Mutational analysis of a minibinder against a cyclic nucleotide-binding domain-containing protein

The target is a cyclic nucleotide-binding domain-containing protein from the FCB group.

Target sequence: MHRKFLDNLTDVERTEFISKCEKKVFLAGTEIVTKDDTSRVMYIIKTGSATASDSWDEDSVPLAIFSEWDVFGEMSFLDGSPRSATVKATEDSVVYSIEWDSFIELIESSPVITTKILLSLVKILINRLQFIDMAFTTIAVANRDMKKIVTEMRRFHKG

Starting binder sequence: SKIRKRLQELLDELDDAVKENDDSKIIVVLEEIEELLEDASDYGKKYVRIILKVIALIIKILK

Structure prediction before any mutation:
Amino acid sequence: MHRKFLDNLTDVERTEFISKCEKKVFLAGTEIVTKDDTSRVMYIIKTGSATASDSWDEDSVPLAIFSEWDVFGEMSFLDGSPRSATVKATEDSVVYSIEWDSFIELIESSPVITTKILLSLVKILINRLQFIDMAFTTIAVANRDMKKIVTEMRRFHKG
Amino acid sequence: SKIRKRLQELLDELDDAVKENDDSKIIVVLEEIEELLEDASDYGKKYVRIILKVIALIIKILK
Repeated sequence: MHRKFLDNLTDVERTEFISKCEKKVFLAGTEIVTKDDTSRVMYIIKTGSATASDSWDEDSVPLAIFSEWDVFGEMSFLDGSPRSATVKATEDSVVYSIEWDSFIELIESSPVITTKILLSLVKILINRLQFIDMAFTTIAVANRDMKKIVTEMRRFHKG
Repeated sequence: SKIRKRLQELLDELDDAVKENDDSKIIVVLEEIEELLEDASDYGKKYVRIILKVIALIIKILK
């Protein structure tokens, strides 16, 4: 079963974590995260959807698609690096956001909750790493259109 | 590959340890994941670097 980001928290733990987040509203087409910004904020979709892309031309392929309860912005949140891509709301969306400084405070006050969140982030990052590696191996055998997609994804995810 | 299969086995073990609230087992599994990822290919080096930082932070919290 594919589990969503916060599914390893109990209802009480989830409510407590969400209470430390800000709730924000984004209209369809607006930018939630802008490429090259240095903010250390992680976002979770409550309702709606969002798309990460390096280009918004008609023929561009999105780097990632996020739906309800998916997380994004976690890499810059975790390491402080500039945003690698822009994330736009694909439809009217409500998100939760949390800044790194607030998360650090939560580690001290609620270590069980933050441990579960960090474990969930490790799993998400490992799964994305495995997907990128598998797609690259497949492209050694497959057509050039898939190689373009994999190359763009690798550029987006590479440090 | 053997690395992908082993990673999936470790993620399954991690899920079990978390469900049981077994901190000692969580640490052991995370250390095995660290060791496996240190041999990762050049692909996704940023992912590996961040994963290793997060694992270190988790282990620090649990110890």

All structures are computed, and the effects on binding are estimates that have not been tested experimentally.

Round 1 introduces Y47R in binder helix 3, where the tyrosine lies against target M75, L125, R128, L129 and I132 and hydrogen-bonds to H157. The predictions read as a gain in affinity, and the variant becomes the incumbent, the design on which further mutations are made. R47 keeps only target M75 and L129, while binder V48 now also reaches L129. A flexible, charged side chain may suit this site better than a ring.

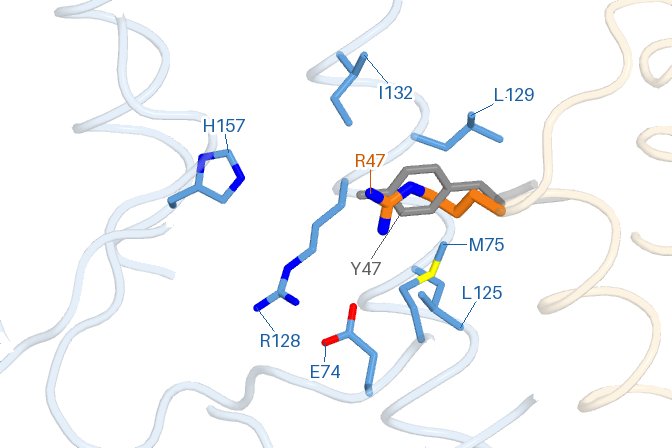
Y47R near target M75, L125 and L129, with the old side chain gray, the new one orange and target residues blue. Only one of the repeated predictions is pictured each time, with dashes for its possible hydrogen bonds; only those that persist from model to model count as bonds in the text.

Round 2 tests R4K in binder helix 1, where the arginine contacts target Q130 through packing and a backbone hydrogen bond. The variant shows predicted affinity near parity, and the incumbent stays. K4 only grazes target D133, suggesting that the Q130 contacts contribute little.

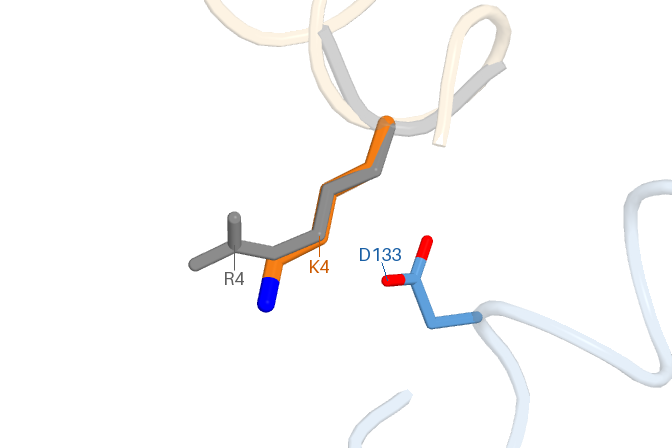
R4K near target D133.

Round 3 makes I51F at a helix 3 residue that rests on target L125, I126 and L129. With phenylalanine introduced, predicted affinity falls sharply. The variant cannot be placed reliably on the target, perhaps because the ring is too bulky for this aliphatic patch.

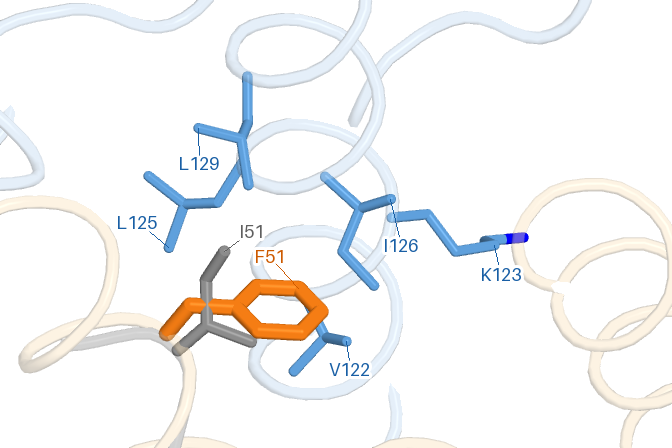
I51F with target L125, I126 and L129.

Round 4 applies R47L to the arginine touching target M75 and L129. This mutation is predicted to weaken binding. Leucine keeps both contacts and adds target L125 and R128, so broader packing apparently cannot replace the length or charge of arginine.

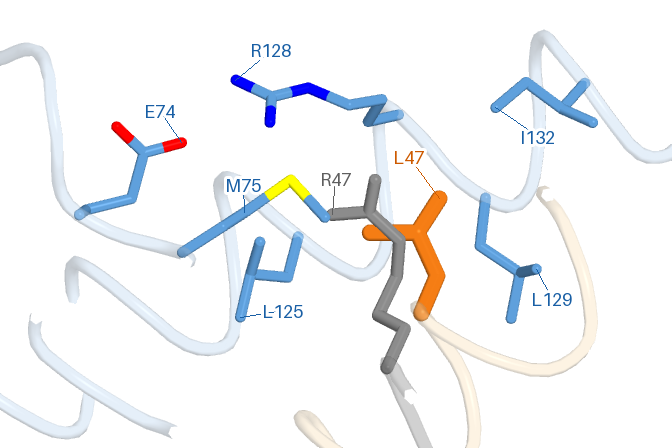
R47L with target M75, L125, R128 and L129.

Round 5 tries R47V at the same contact with target M75 and L129. The modeled result is a large impairment, with no dependable pose. Valine may be too short to span these residues, and its branching is unfavorable in a helix.

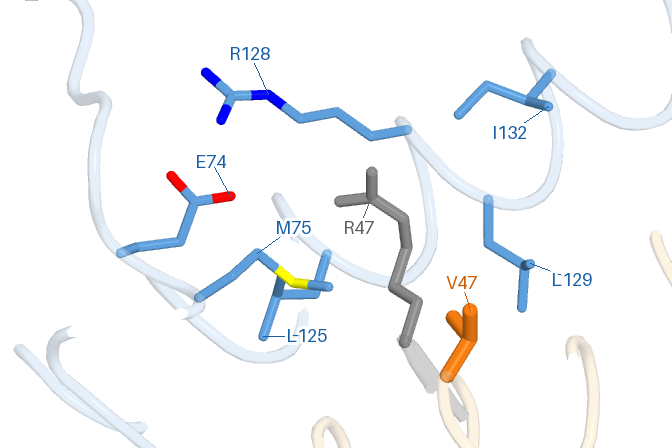
R47V with target M75, L125 and L129.

Round 6 introduces L62T near the end of binder helix 3, where the leucine meets target T115. The estimate is a loss in affinity. T62 hardly reaches T115, and the smaller, polar residue probably gives up useful hydrophobic coverage.

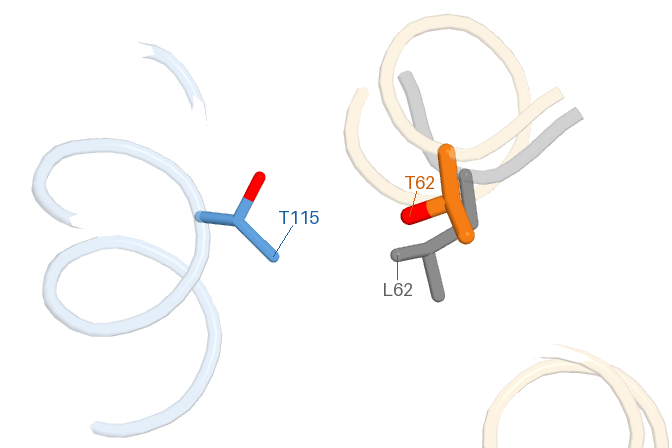
L62T beside target T115.

Round 7 tests L57M at a helix 3 residue lying against target L118. Predicted affinity is about level, and the incumbent is retained. Methionine keeps L118 and also reaches target W100, suggesting that either hydrophobic side chain serves here.

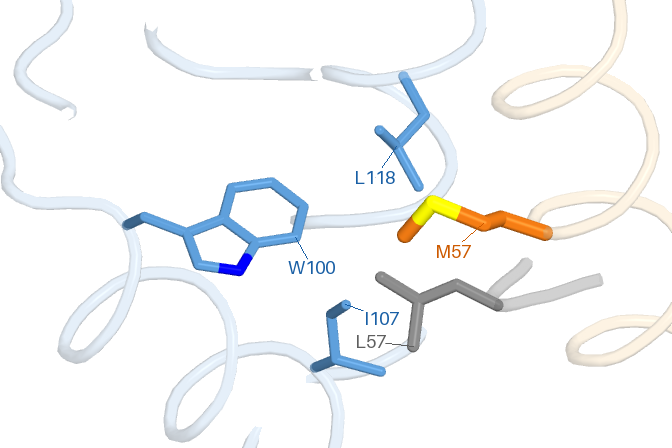
L57M with target W100, I107 and L118.

Round 8 combines L30K/G44K. Binder L30, in helix 2, touches target L119, whereas G44, in helix 3, has no consistent contact. With both introduced, predicted affinity rises substantially, and the variant becomes the incumbent. K30 leaves the interface, while K44 lies along target L129 and forms a salt bridge with D133. The pose shifts, bringing binder L11, V18 and Y43 onto target V122, L119 and I132, respectively, while binder V48 and I55 lose L129 and V122. The salt bridge and the removal of a helical glycine are plausible causes, but neither mutation is tested alone.

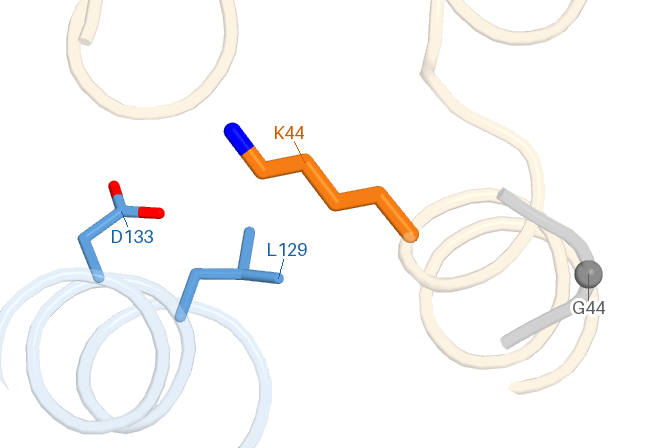
G44K with target L129 and D133.

Round 9 pairs Y43K/L57Y. Binder Y43 touches target I132 and hydrogen-bonds to D133, and binder L57 contacts target W100, I107 and L118. The pair is expected to leave binding much as it is and is not adopted. K43 keeps I132 and forms a salt bridge with D133, while Y57 retains only I107. Gains and losses, including some repacking elsewhere, may cancel.

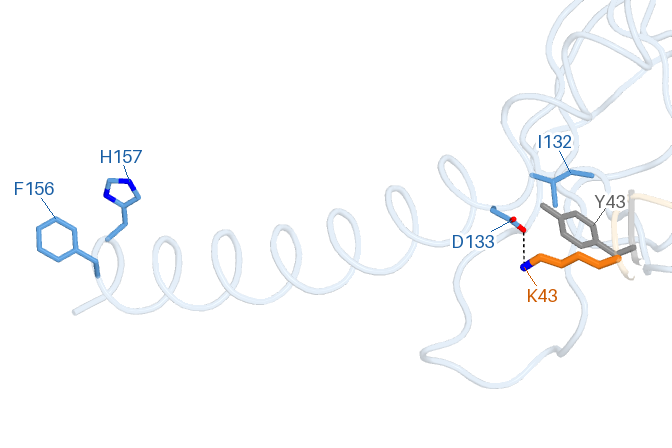
Y43K with target I132 and D133.

Round 10 tests K44R/I51V, altering the lysine on target L129 and D133 and the isoleucine on target L125 and I126. A large impairment is predicted. Both new residues keep the same partners, so their contacts do not explain it. Valine may fill the site less well, but its effect cannot be separated from that of R44.

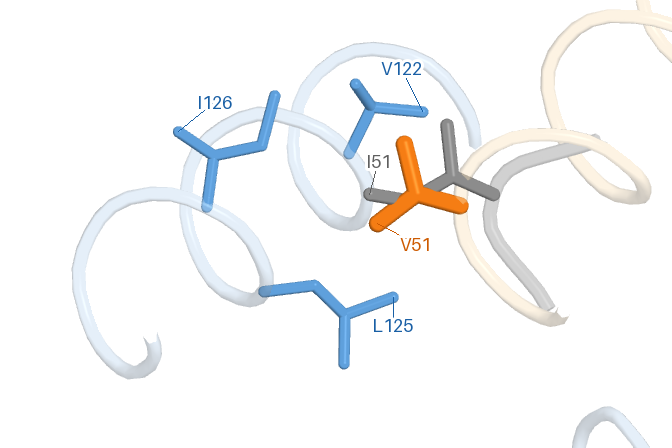
I51V with target V122, L125 and I126.

Round 11 makes S41F/D42E where a binder loop enters helix 3; neither original residue contacts the target consistently. The models point to a large loss in affinity and yield no reliable pose. Serine and aspartate often stabilize the start of a helix, and either replacement could disturb that role.

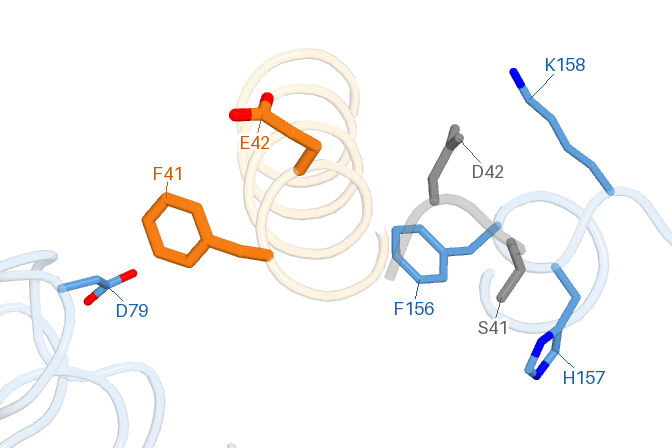
S41F/D42E with target D79, F156, H157 and K158.

Round 12 changes only the noncontacting aspartate, as D42L. The variant has lower predicted affinity. L42 also stays off the target, but binder Y43 loses target I132 and D133, and binder K44 loses its packing with L129. D42 may therefore help position its neighbors.

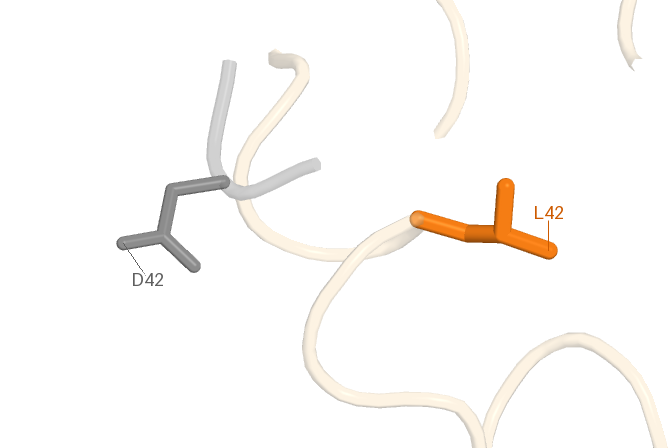
D42L, with no target residue close enough to be drawn.

Round 13 restores the starting tyrosine through R47Y, replacing the arginine on target M75 and L129. With this reversion, modeled affinity drops steeply. Tyrosine adds target L125 and I132, while binder L11 loses target V122. As in rounds 1 and 4, the character of residue 47 appears to matter more than the extent of its packing.

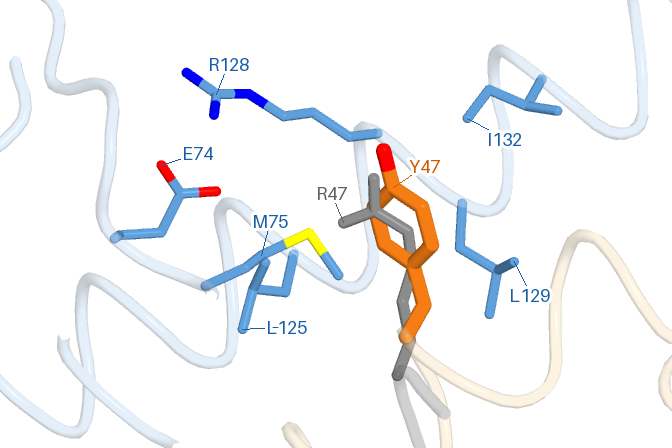
R47Y with target M75, L125, L129 and I132.

Round 14 combines S41Y/I61L. Binder S41 has no regular partner, and I61, late in helix 3, touches target I107 and P111. The pair is predicted to weaken binding greatly. Y41 reaches target F136, L61 loses P111, and the pose shifts. The binder's first residues meet target W56, E58 and D59, while helix 1 gives up contacts with target V122, I126 and Q130. This displacement may explain the loss, and either mutation could cause it.

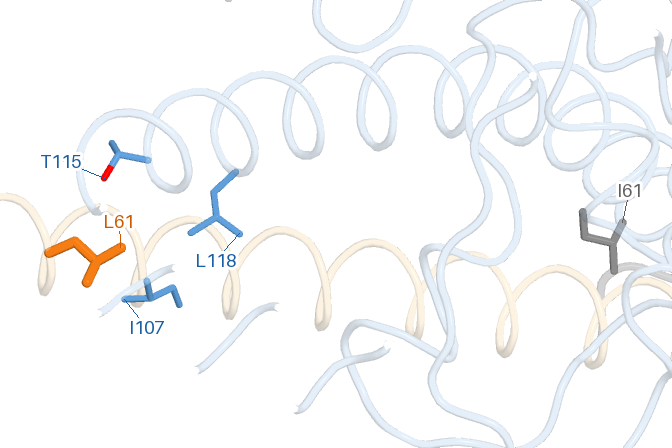
I61L with target I107, T115 and L118.

Round 15 introduces L11P/D15R in binder helix 1, where the leucine rests on target V122, K123 and I126 and the aspartate brushes L119. The computed outcome is a severe impairment, without a trustworthy pose. Proline probably disrupts the helix and its hydrophobic face, although R15 may also contribute.

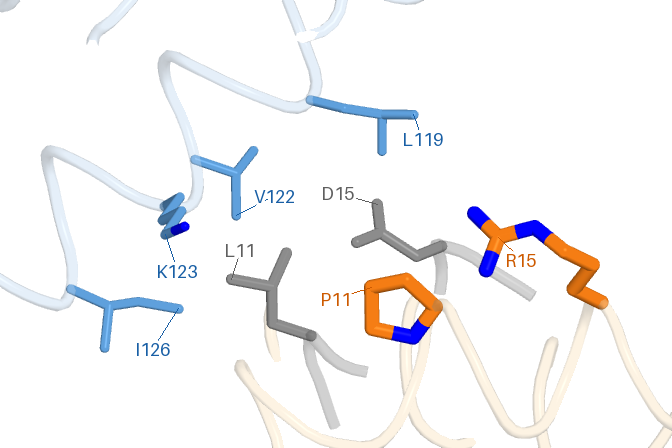
L11P/D15R with target L119, V122, K123 and I126.

Round 16 tests D42E/I50F. Binder D42 lacks a stable contact, whereas I50 sits among target M75, L78, D79 and L125. The prediction is a large loss in affinity, and no pose is well defined. The ring may overfill its site, but D42E also appears in the unfavorable pair of round 11, so the cause is unresolved.

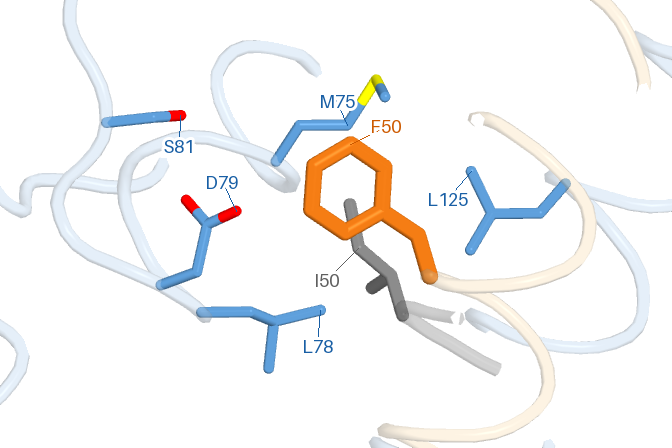
I50F with target M75, L78, D79 and L125.

Round 17 applies D15W to the aspartate that lightly touches target L119. The variant shows much lower predicted affinity. Tryptophan settles against L119, but binder L14 and V18 lose that residue and binder L11 loses target K123. The large ring seems to displace the existing helix 1 packing.

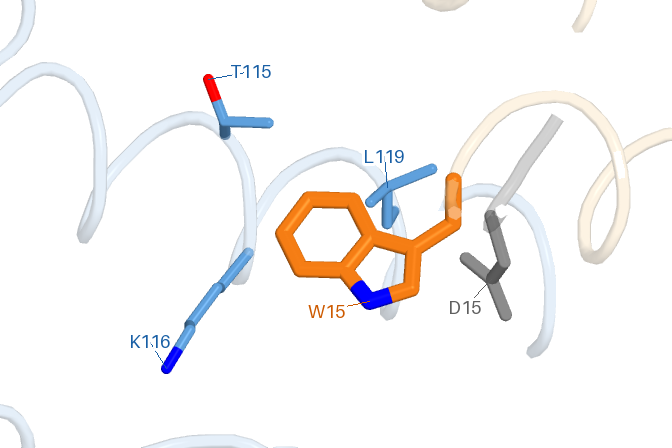
D15W with target T115, K116 and L119.

Round 18 makes I61V at the contact with target I107 and P111. With valine introduced, predicted affinity holds roughly steady, and the incumbent stays. Both contacts persist, although binder I51 loses target I126. A smaller branched side chain appears sufficient here.

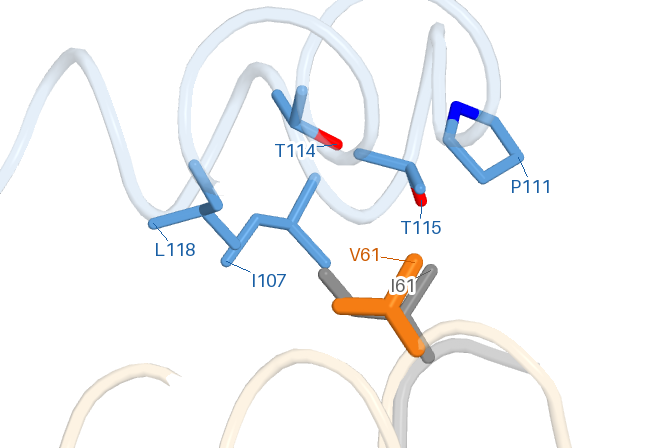
I61V with target I107 and P111.

Round 19 tests K46R in binder helix 3, where the lysine touches target M75 and hydrogen-bonds to S81. The mutation is predicted to strengthen binding and is carried forward. Arginine preserves both interactions and adds a salt bridge with target D79, probably because its guanidinium group can engage the serine and the aspartate together.

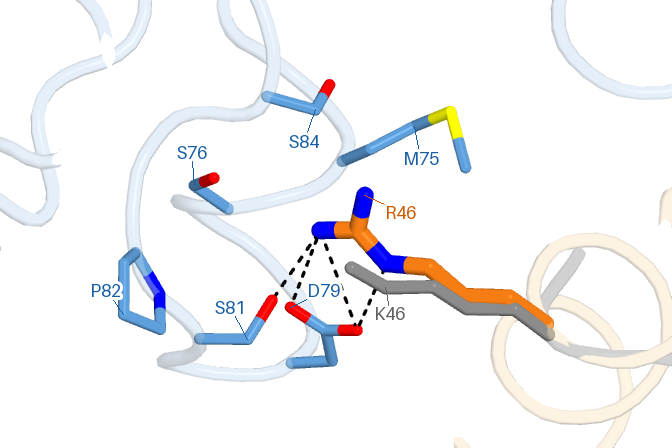
K46R with target M75, D79 and S81.

The best design overall is L30K/G44K/K46R/Y47R, which has a confidently modeled interface and is predicted to bind far better than the starting binder.

Final binder sequence: SKIRKRLQELLDELDDAVKENDDSKIIVVKEEIEELLEDASDYKKRRVRIILKVIALIIKILK

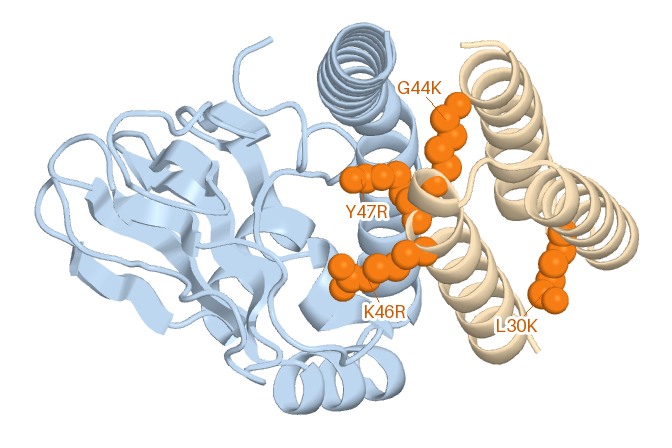
The final complex, with the target pale blue, the binder pale orange and the side chains that differ from the start shown as orange spheres.

Against this target, the predictions favor an aliphatic binding face formed by binder helices 1 and 3. In helix 1, L7, L11, L14 and V18 cover the target helix from L119 to I126. In helix 3, I50, I51, V54 and I58 meet target M75, L78 and the stretch from L118 to I126, while binder L57 and I61 extend the face to target I107. That outer end tolerates methionine at 57 or valine at 61, and leucine is preferred to threonine at 62.

Beside this face, the predictions favor long, basic binder residues: arginine at 47 across target M75, L125 and L129, with a hydrogen bond to the L125 backbone in the final model; arginine at 46 toward target D79 and S81; and lysine at 44 toward target D133, a gain seen only together with L30K. They disfavor bulky rings at binder positions 15 and 51, tyrosine, leucine or valine at 47, and leucine in place of D42. Evidence from paired mutations, which is less certain, also argues against proline at 11, aromatic residues at 41 or 50, glutamate at 42, and K44R/I51V.